Scientist: The target is the putative siderophore transport system ATP-binding protein YusV: MISVQNVSYQLRGKTLISPLSFEVQPGEVLGLIGPNGSGKSTLLRLLAGITQPSRGEVFLKGKAIHQLQRGEVARQMAFVTQQAETHEHIQVRDAVELGRTPWLSLLNPWSERDRCIVDDAMHALSIQHLGDRIWQTLSGGERQRVHLARALAQQPEILLLDEPTNHLDIQNQLAILQLVETLKTTIVVALHDLNQAARCDRLIIMHASRLVAIGKPEEVLTPDRIWDVFGVNTRTIHDPELQRPLLHFF

The starting minibinder is: MPSESARKVIRMLRKFVGSDLNEHELEVIIEFLKELARDSKNDEEAREEIEEILRYAEDRLKKLR

Predicted starting complex, target first:
């Protein structure tokens, strides 16, 4: 699905991403974890084609992403970032409908199909009842669901998420994680919480601009590595009903 | 001349170009508007509307970079 081959990135002489290589499999949920400033957001921007690597190549389904038009990328990939500003008079339905833009043209005008896709995206995020609400009136959890619905309306094969649970209460964090887990799309998600990350199929651990580990959560989330990367003590708790590691921080 | 559906999208984009769109989304919208402006060469009113929105979108993208 995505192939990253010997990619590095430097800005003003500072290395923000040291050379790294990896692949994302179709239908995989790949988590990105690491301390602040370790390169997670920069790596997501490289995967999205927003930032061109200093060396190496990012391939989207075998084609170098920098050779693709933005519309071609947007028909295959959606990128959800944390936005600081709001346009407070925008209705929620209008915000989700914008996700259809990559599919519209003179030959493919807005149609009933687009309305159905938008409705389905809003249903998936449980926001269909909010369609006429003004953006300003939404809670943070509701706004995050609208961002996700707009991304789903693009019908992406790949979904890139930059800390989608940040600043939400635990109920909304869990709801978003569960929803993401039920999607059958390929997902790359940057996460702050290591127990949230343990829900992913594989993890990349970033530290000091380097990819220091990649693999299944149980293989890469070891007490020694967590100490080396995050500076905290942990122990792994094995719940026989859980199919993933559960970390206790002390 | 833009279709009614394309005019719907243009009207919606006028509300959003200075708002919560990220750089990726703005680049897609700018590409769409440029294509639409080229296709509307013979409709001065539509072209002027599209170009006004395009200016706002491009200014917004510059601020994000």
């Amino acid at each position: 699905m995505i192939s990253v081959q010997n990619v590095s990135y430097q800005l003003r002489g500072k290395t923000l991403i040291s050379p790294l290589s990896f692949e994302v499999q179709p239908g995989e949920v790949l988590g990105l974890i690491g301390p602040n400033g370790s390169g997670k957001s920069t790596l997501l921007r490289l995967l999205a084609g927003i930032t061109q690597p200093s060396r190496g190549e990012v391939f989207l389904k075998g084609k170098a992403i920098h050779q693709l038009q933005r519309g071609e990328v947007a028909r295959q990939m959606a990128f959800v970032t944390q936005q600081a500003e709001t346009h407070e008079h925008i209705q929620v339905r209008d915000a989700v409908e914008l996700g259809r833009t990559p599919w519209l043209s003179l030959l493919n005008p807005w149609s009933e199909r687009d309305r159905c896709i938008v409705d389905d995206a809003m249903h998936a995020l449980s926001i269909q009842h909010l369609g006429d609400r003004i953006w300003q009136t939404l809670s943070g959890g509701e706004r995050q669901r609208v961002h996700l619905a707009r991304a789903l309306a693009q019908q992406p094969e790949i979904l890139l998420l930059d800390e989608p649970t940040n600043h939400l209460d635990i109920q909304n964090q869990l709801a978003i994680l569960q929803l993401v887990e039920t999607l059958k799309t390929t997902i790359v998600v940057a996460l702050h919480d290591l127990n949230q990350a343990a829900r992913c199929d594989r993890l990349i651990i970033m530290h000091a601009s380097r990819l220091v580990a990649i693999g299944k959560p149980e293989e890469v989330l070891t007490p020694d590595r967590i100490w080396d990367v995050f500076g905290v003590n942990t122990r792994t708790i094995h719940d026989p009903e859980l199919q993933r590691p559960l970390l206790h921080f002390f | 001349m833009p279709s009614e559906s394309a005019r719907k999208v243009i009207r919606m984009l006028r509300k959003f170009v200075g708002s919560d769109l990220n750089e990726h989304e703005l680049e897609v919208i700018i590409e769409f508007l440029k294509e639409l402006a080229r296709d509307s060469k013979n409709d001065e009113e539509a072209r002027e509307e599209i170009e006004e929105i395009l200016r706002y979108a491009e200014d917004r993208l510059k601020k994000l970079r």

Where do they meet?

Colleague: Binder helix 1 lies along the target's I90, D94, L98 and L104. Helix 2 covers its I50, R70, A74, F79 and P102, and the connecting loop approaches its Q83 and R150. All structures and effects here are computed, with no experimental confirmation. Each step is compared with the reference, the best design so far.

Scientist: What do the binder substitutions S19->Q and N22->T do?

Colleague: The predicted effect is negative. N22 originally hydrogen-bonds to the backbone of target F79, while S19 only grazes target H87 and I90. The variant's placement is too uncertain to explain the loss.

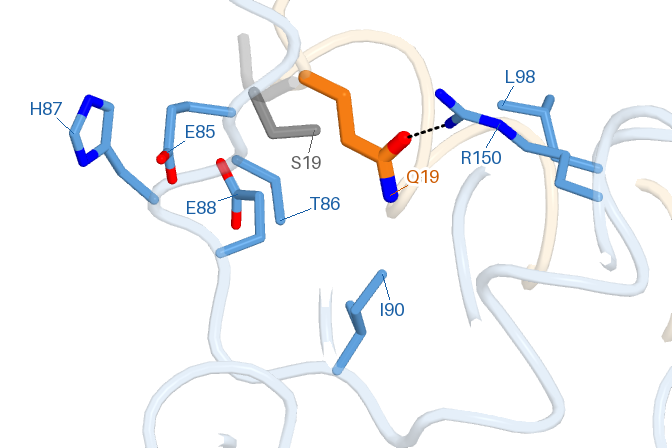
S19->Q near target H87 and I90, with the old side chain gray, the new one orange and target residues blue. These views use one predicted model apiece and draw its polar contacts as dashes; only those that persist from model to model count as bonds in the text.

Scientist: And S19->M with E27->M?

Colleague: They are predicted to be tolerated, leaving the reference unchanged. M19 reaches the target's I90, A95 and L98, but binder F16 loses I90 and A95, so one hydrophobic group may simply replace another. M27 rests against target R70 without the former salt bridge.

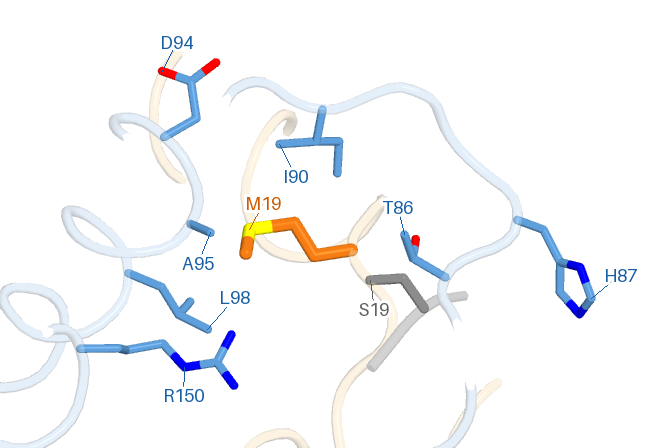
S19->M beside target I90, A95 and L98.

Scientist: What about K15->R, D20->G and E27->M?

Colleague: This step is predicted to be advantageous and becomes the reference. R15 gains a salt bridge to target D94, and M27 lies against target I50 and R70. G20 gives up the aspartate's salt bridge to target R150, which binder L21 now touches. No substitution can take individual credit.

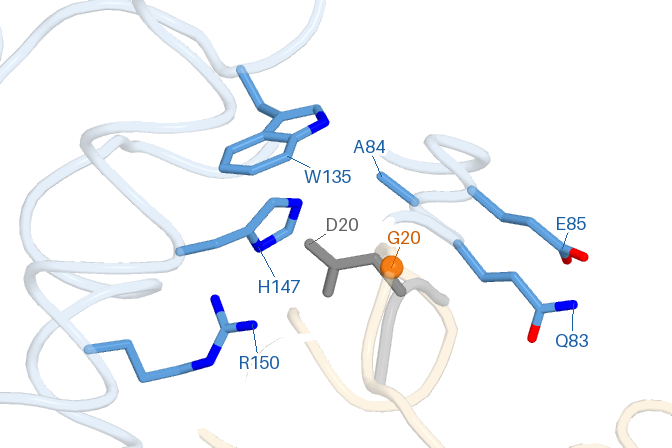
D20->G near target Q83, H147 and R150.

Scientist: How do N22->L, I29->N and E31->W fare?

Colleague: The predicted effect is neutral, so none is kept. L22 and W31 forfeit hydrogen bonds to the target backbone but add contact with its Q83 and P102, respectively. N29 hydrogen-bonds to target T101. Gains and losses may cancel.

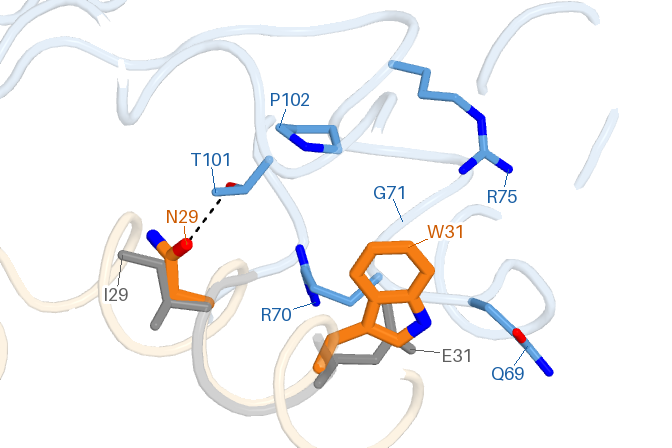
E31->W and I29->N near target R70, G71, T101 and P102.

Scientist: And M12->T alone?

Colleague: It is predicted to stabilize the complex and is carried forward. Methionine touches target E97 and L98, whereas threonine touches D94 and L98. The shorter side chain may let the helix settle differently, since binder F16 now reaches target E88. The gain comes despite R15 losing its salt bridge.

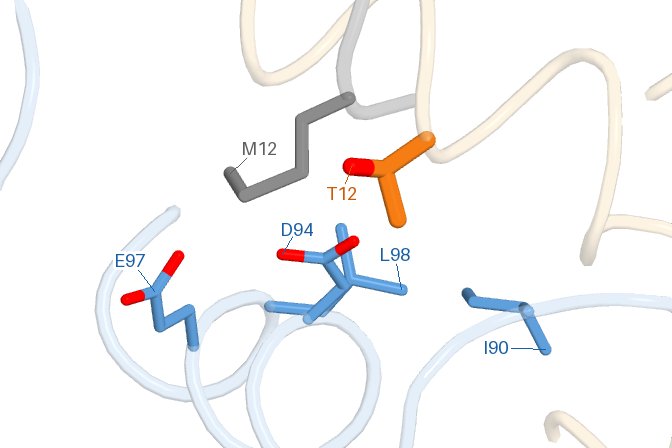
M12->T beside target D94, E97 and L98.

Scientist: What happens with N22->Y and D39->L?

Colleague: That variant is predicted to bind more weakly and is dropped. Y22 trades the backbone bond to target F79 for broader contact and a hydrogen bond to target H147, while L39 stays against target L106. The binder shifts and its S5 leaves target W110, perhaps because accommodating the ring disturbs helix 1.

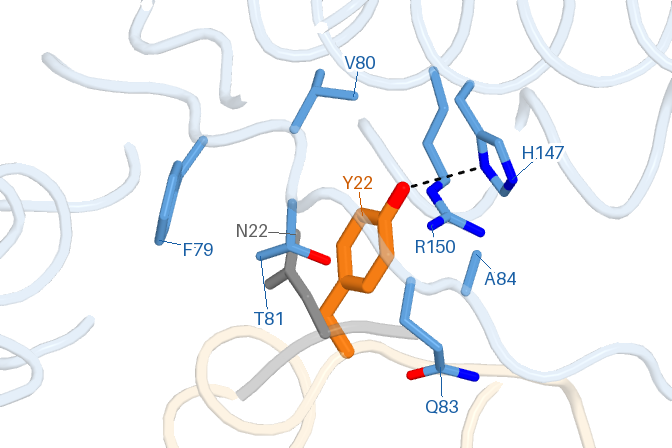
N22->Y among target F79, T81, Q83 and H147.

Scientist: How about S19->L with H24->F?

Colleague: The pair is predicted to be tolerated, and the reference stands. F24 loses histidine's hydrogen bond to the backbone of target M77 but adds the target's nonpolar A48 and V73. L19 still touches target E88, though the backbone hydrogen bond there disappears, possibly offsetting any benefit.

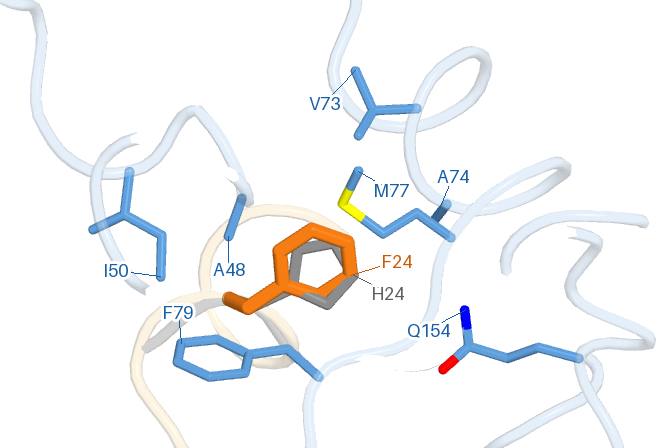
H24->F among target A48, I50, V73 and F79.

Scientist: And A6->L with H24->F?

Colleague: The predicted effect is positive, giving a new reference. Alanine has no lasting contact, but L6 reaches target L104 and L106, and binder P2 and L36 also gather on L106. F24 again occupies the hydrophobic pocket. Comparison with the previous step hints that L6 matters, although position 19 differs too.

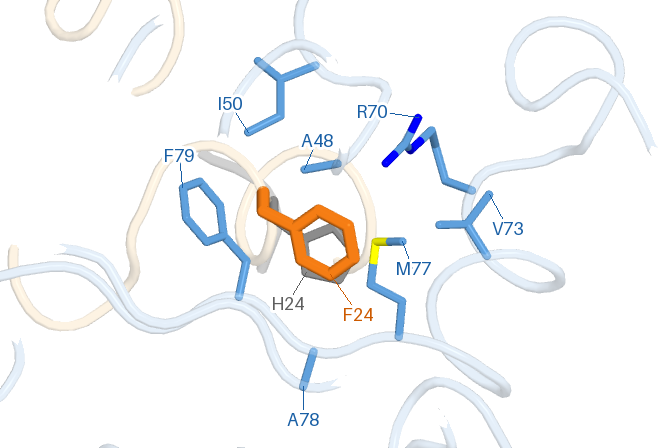
H24->F beside target I50, V73, M77 and F79.

Scientist: What do K8->E, F16->Y and E35->T do?

Colleague: They are predicted to be severely damaging and are discarded. E8 loses lysine's salt bridge to target D94 and puts negative charge near an acidic surface, a plausible penalty. Y16 loses the target's E88, A95 and W135. Position 35 makes no lasting contact either way.

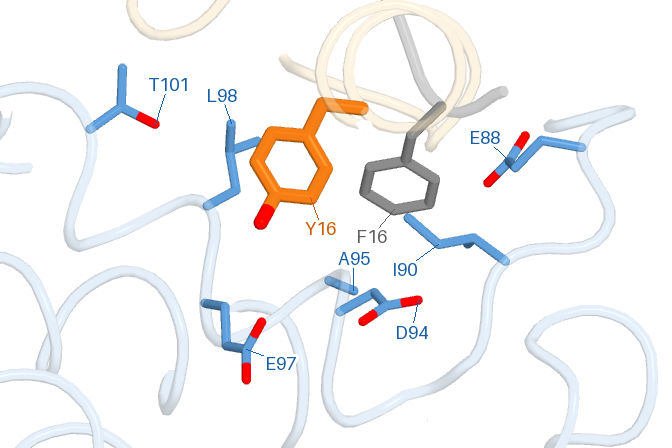
F16->Y near target I90, D94, A95 and L98.

Scientist: And L13->F with E31->Y?

Colleague: This variant is predicted to bind far more weakly, so the reference holds. F13 still touches target L98, while Y31 lies along target Q69, R70 and G71 without glutamate's backbone hydrogen bonds. Binder P2 and L6 leave target L106. Tryptophan at 31 appeared in a tolerated step, so crowding at 13 is a suspect, though unproven.

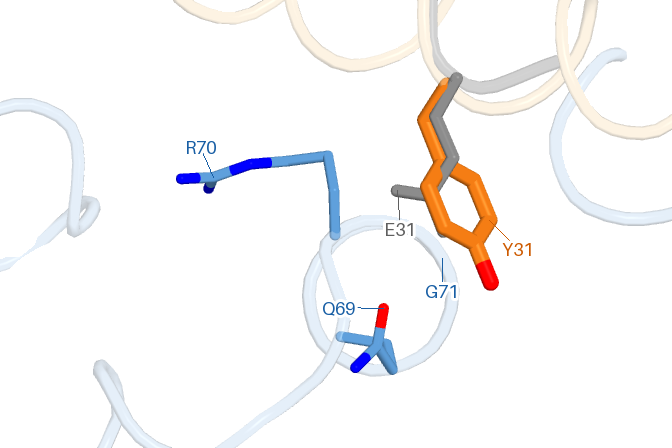
E31->Y beside target Q69, R70 and G71.

Scientist: How do V9->T and E35->K compare?

Colleague: Their predicted effect is neutral, and neither is retained. Threonine, similar in shape to valine, likewise only brushes the target's L98, T101 and L104. Position 35 stays clear of the target, which may be why reversing its charge matters little.

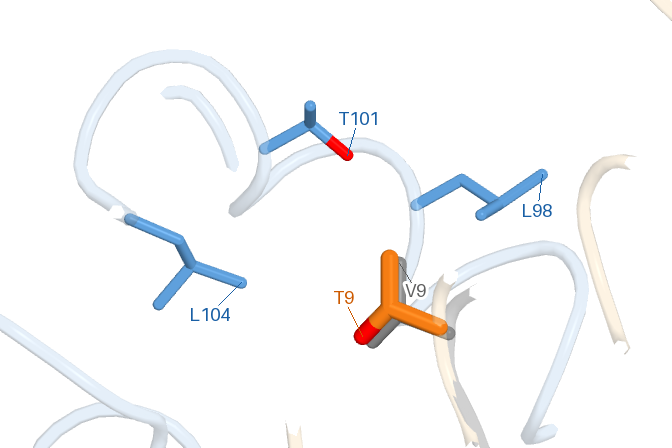
V9->T near target L98, T101 and L104.

Scientist: What about F24->Y and E31->D?

Colleague: These are predicted to be tolerated, without displacing the reference. Y24 keeps the pocket contacts and adds a hydrogen bond to the backbone of target M77. The shorter D31 keeps its bond to the backbone of target G71 but loses the one to R70.

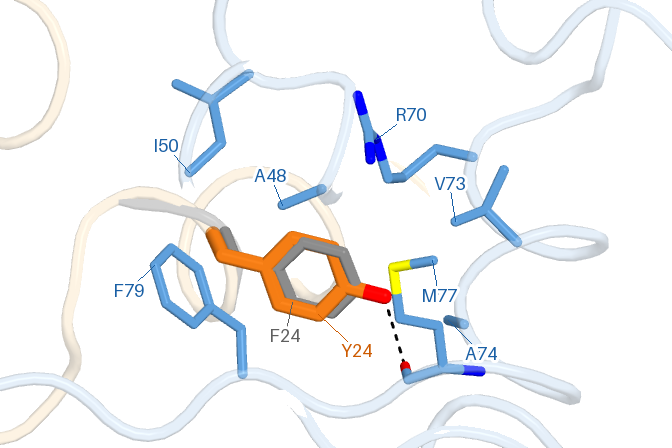
F24->Y among target I50, M77 and F79.

Scientist: And E23->K with M27->L?

Colleague: The variant is predicted to bind about as tightly, so the reference remains. K23 loses the salt bridge to target R45 but still touches target I50, suggesting that bridge is dispensable. L27 preserves methionine's contacts with target I50 and R70.

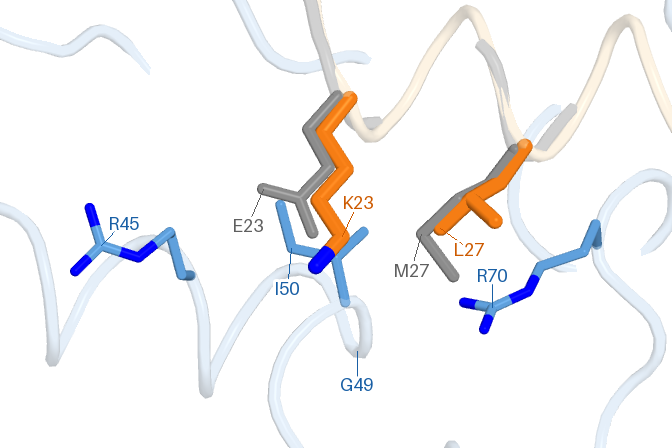
M27->L and E23->K near target R45, I50 and R70.

Scientist: What does F16->Y do alongside R65->Q?

Colleague: The predicted effect is neutral, and neither is adopted. Y16 keeps target E88 and I90 but loses A95, L98 and W135, while Q65 gives up a faint contact with target I50. This suggests tyrosine alone does not explain the earlier severe loss, making K8->E a likelier cause.

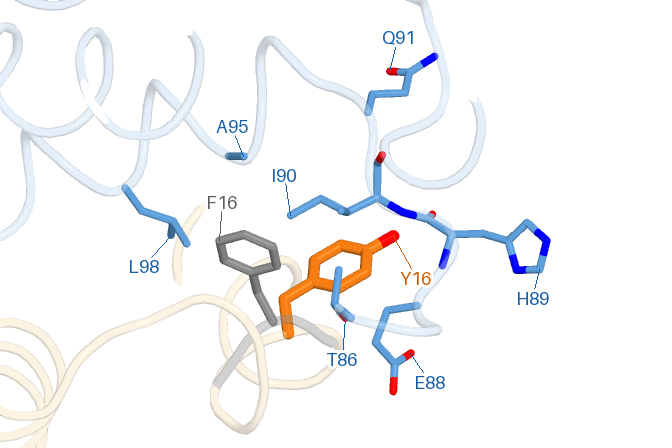
F16->Y near target E88, I90, A95 and L98.

Scientist: And E25->Y with E31->W?

Colleague: They are predicted to stabilize the complex, and both enter the reference. Y25 replaces a salt bridge to target R150 with packing against the target's L98, R150 and Q154, plus a hydrogen bond to Q154. W31 trades backbone hydrogen bonds for a broad surface against target R70, G71 and P102. Binder K8 loses its bridge to target D94 as R15 regains one. Neither substitution is isolated.

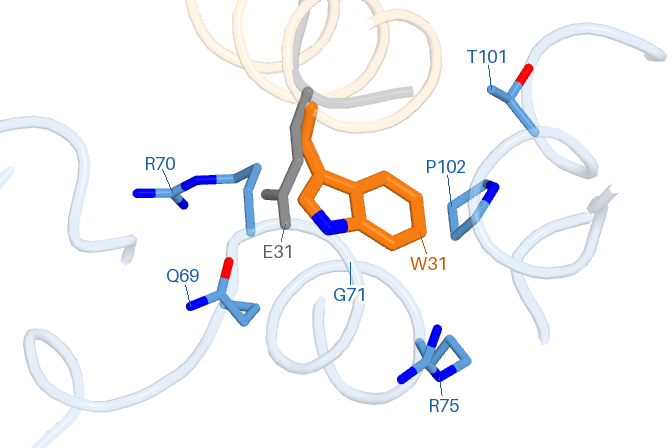
E31->W beside target R70, G71 and P102.

Scientist: Which design is best overall?

Colleague: That one, carrying A6->L, M12->T, K15->R, D20->G, H24->F, E25->Y, E27->M and E31->W. It is predicted to bind far more tightly than the start: MPSESLRKVIRTLRRFVGSGLNEFYLMVIIWFLKELARDSKNDEEAREEIEEILRYAEDRLKKLR

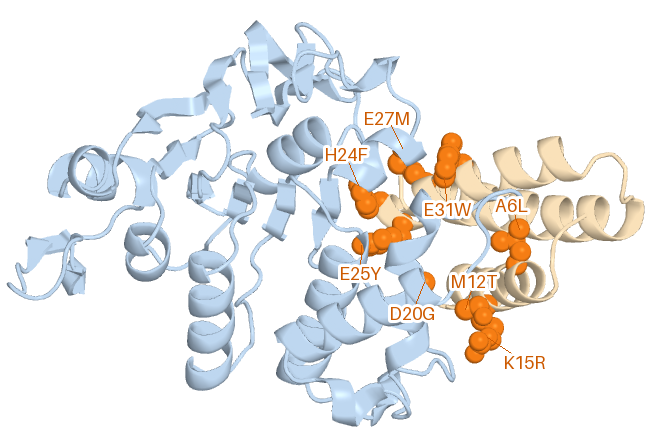
The final complex, with the target pale blue, the binder pale orange and side chains differing from the start as orange spheres.

Scientist: So what does this target want from a binder?

Colleague: The predictions favor broad hydrophobic coverage. On binder helix 2, that means an aromatic ring at 24 against target I50 and F79, tyrosine at 25 by target R150 and Q154, methionine or leucine at 27, and tryptophan at 31 over target R70 and P102. On helix 1, they favor leucine at 6 against target L106, a ring at 16 against target I90, and threonine over methionine at 12. Glycine suits loop position 20, and a positive side chain at 8 or 15 complements target D94.

Salt bridges to the target's R45, R70 and R150 appear expendable. The changes to avoid are an acid at 8, a bulky ring at 13, and threonine or tyrosine at 22, though each appears only alongside other substitutions, so those warnings remain inferences.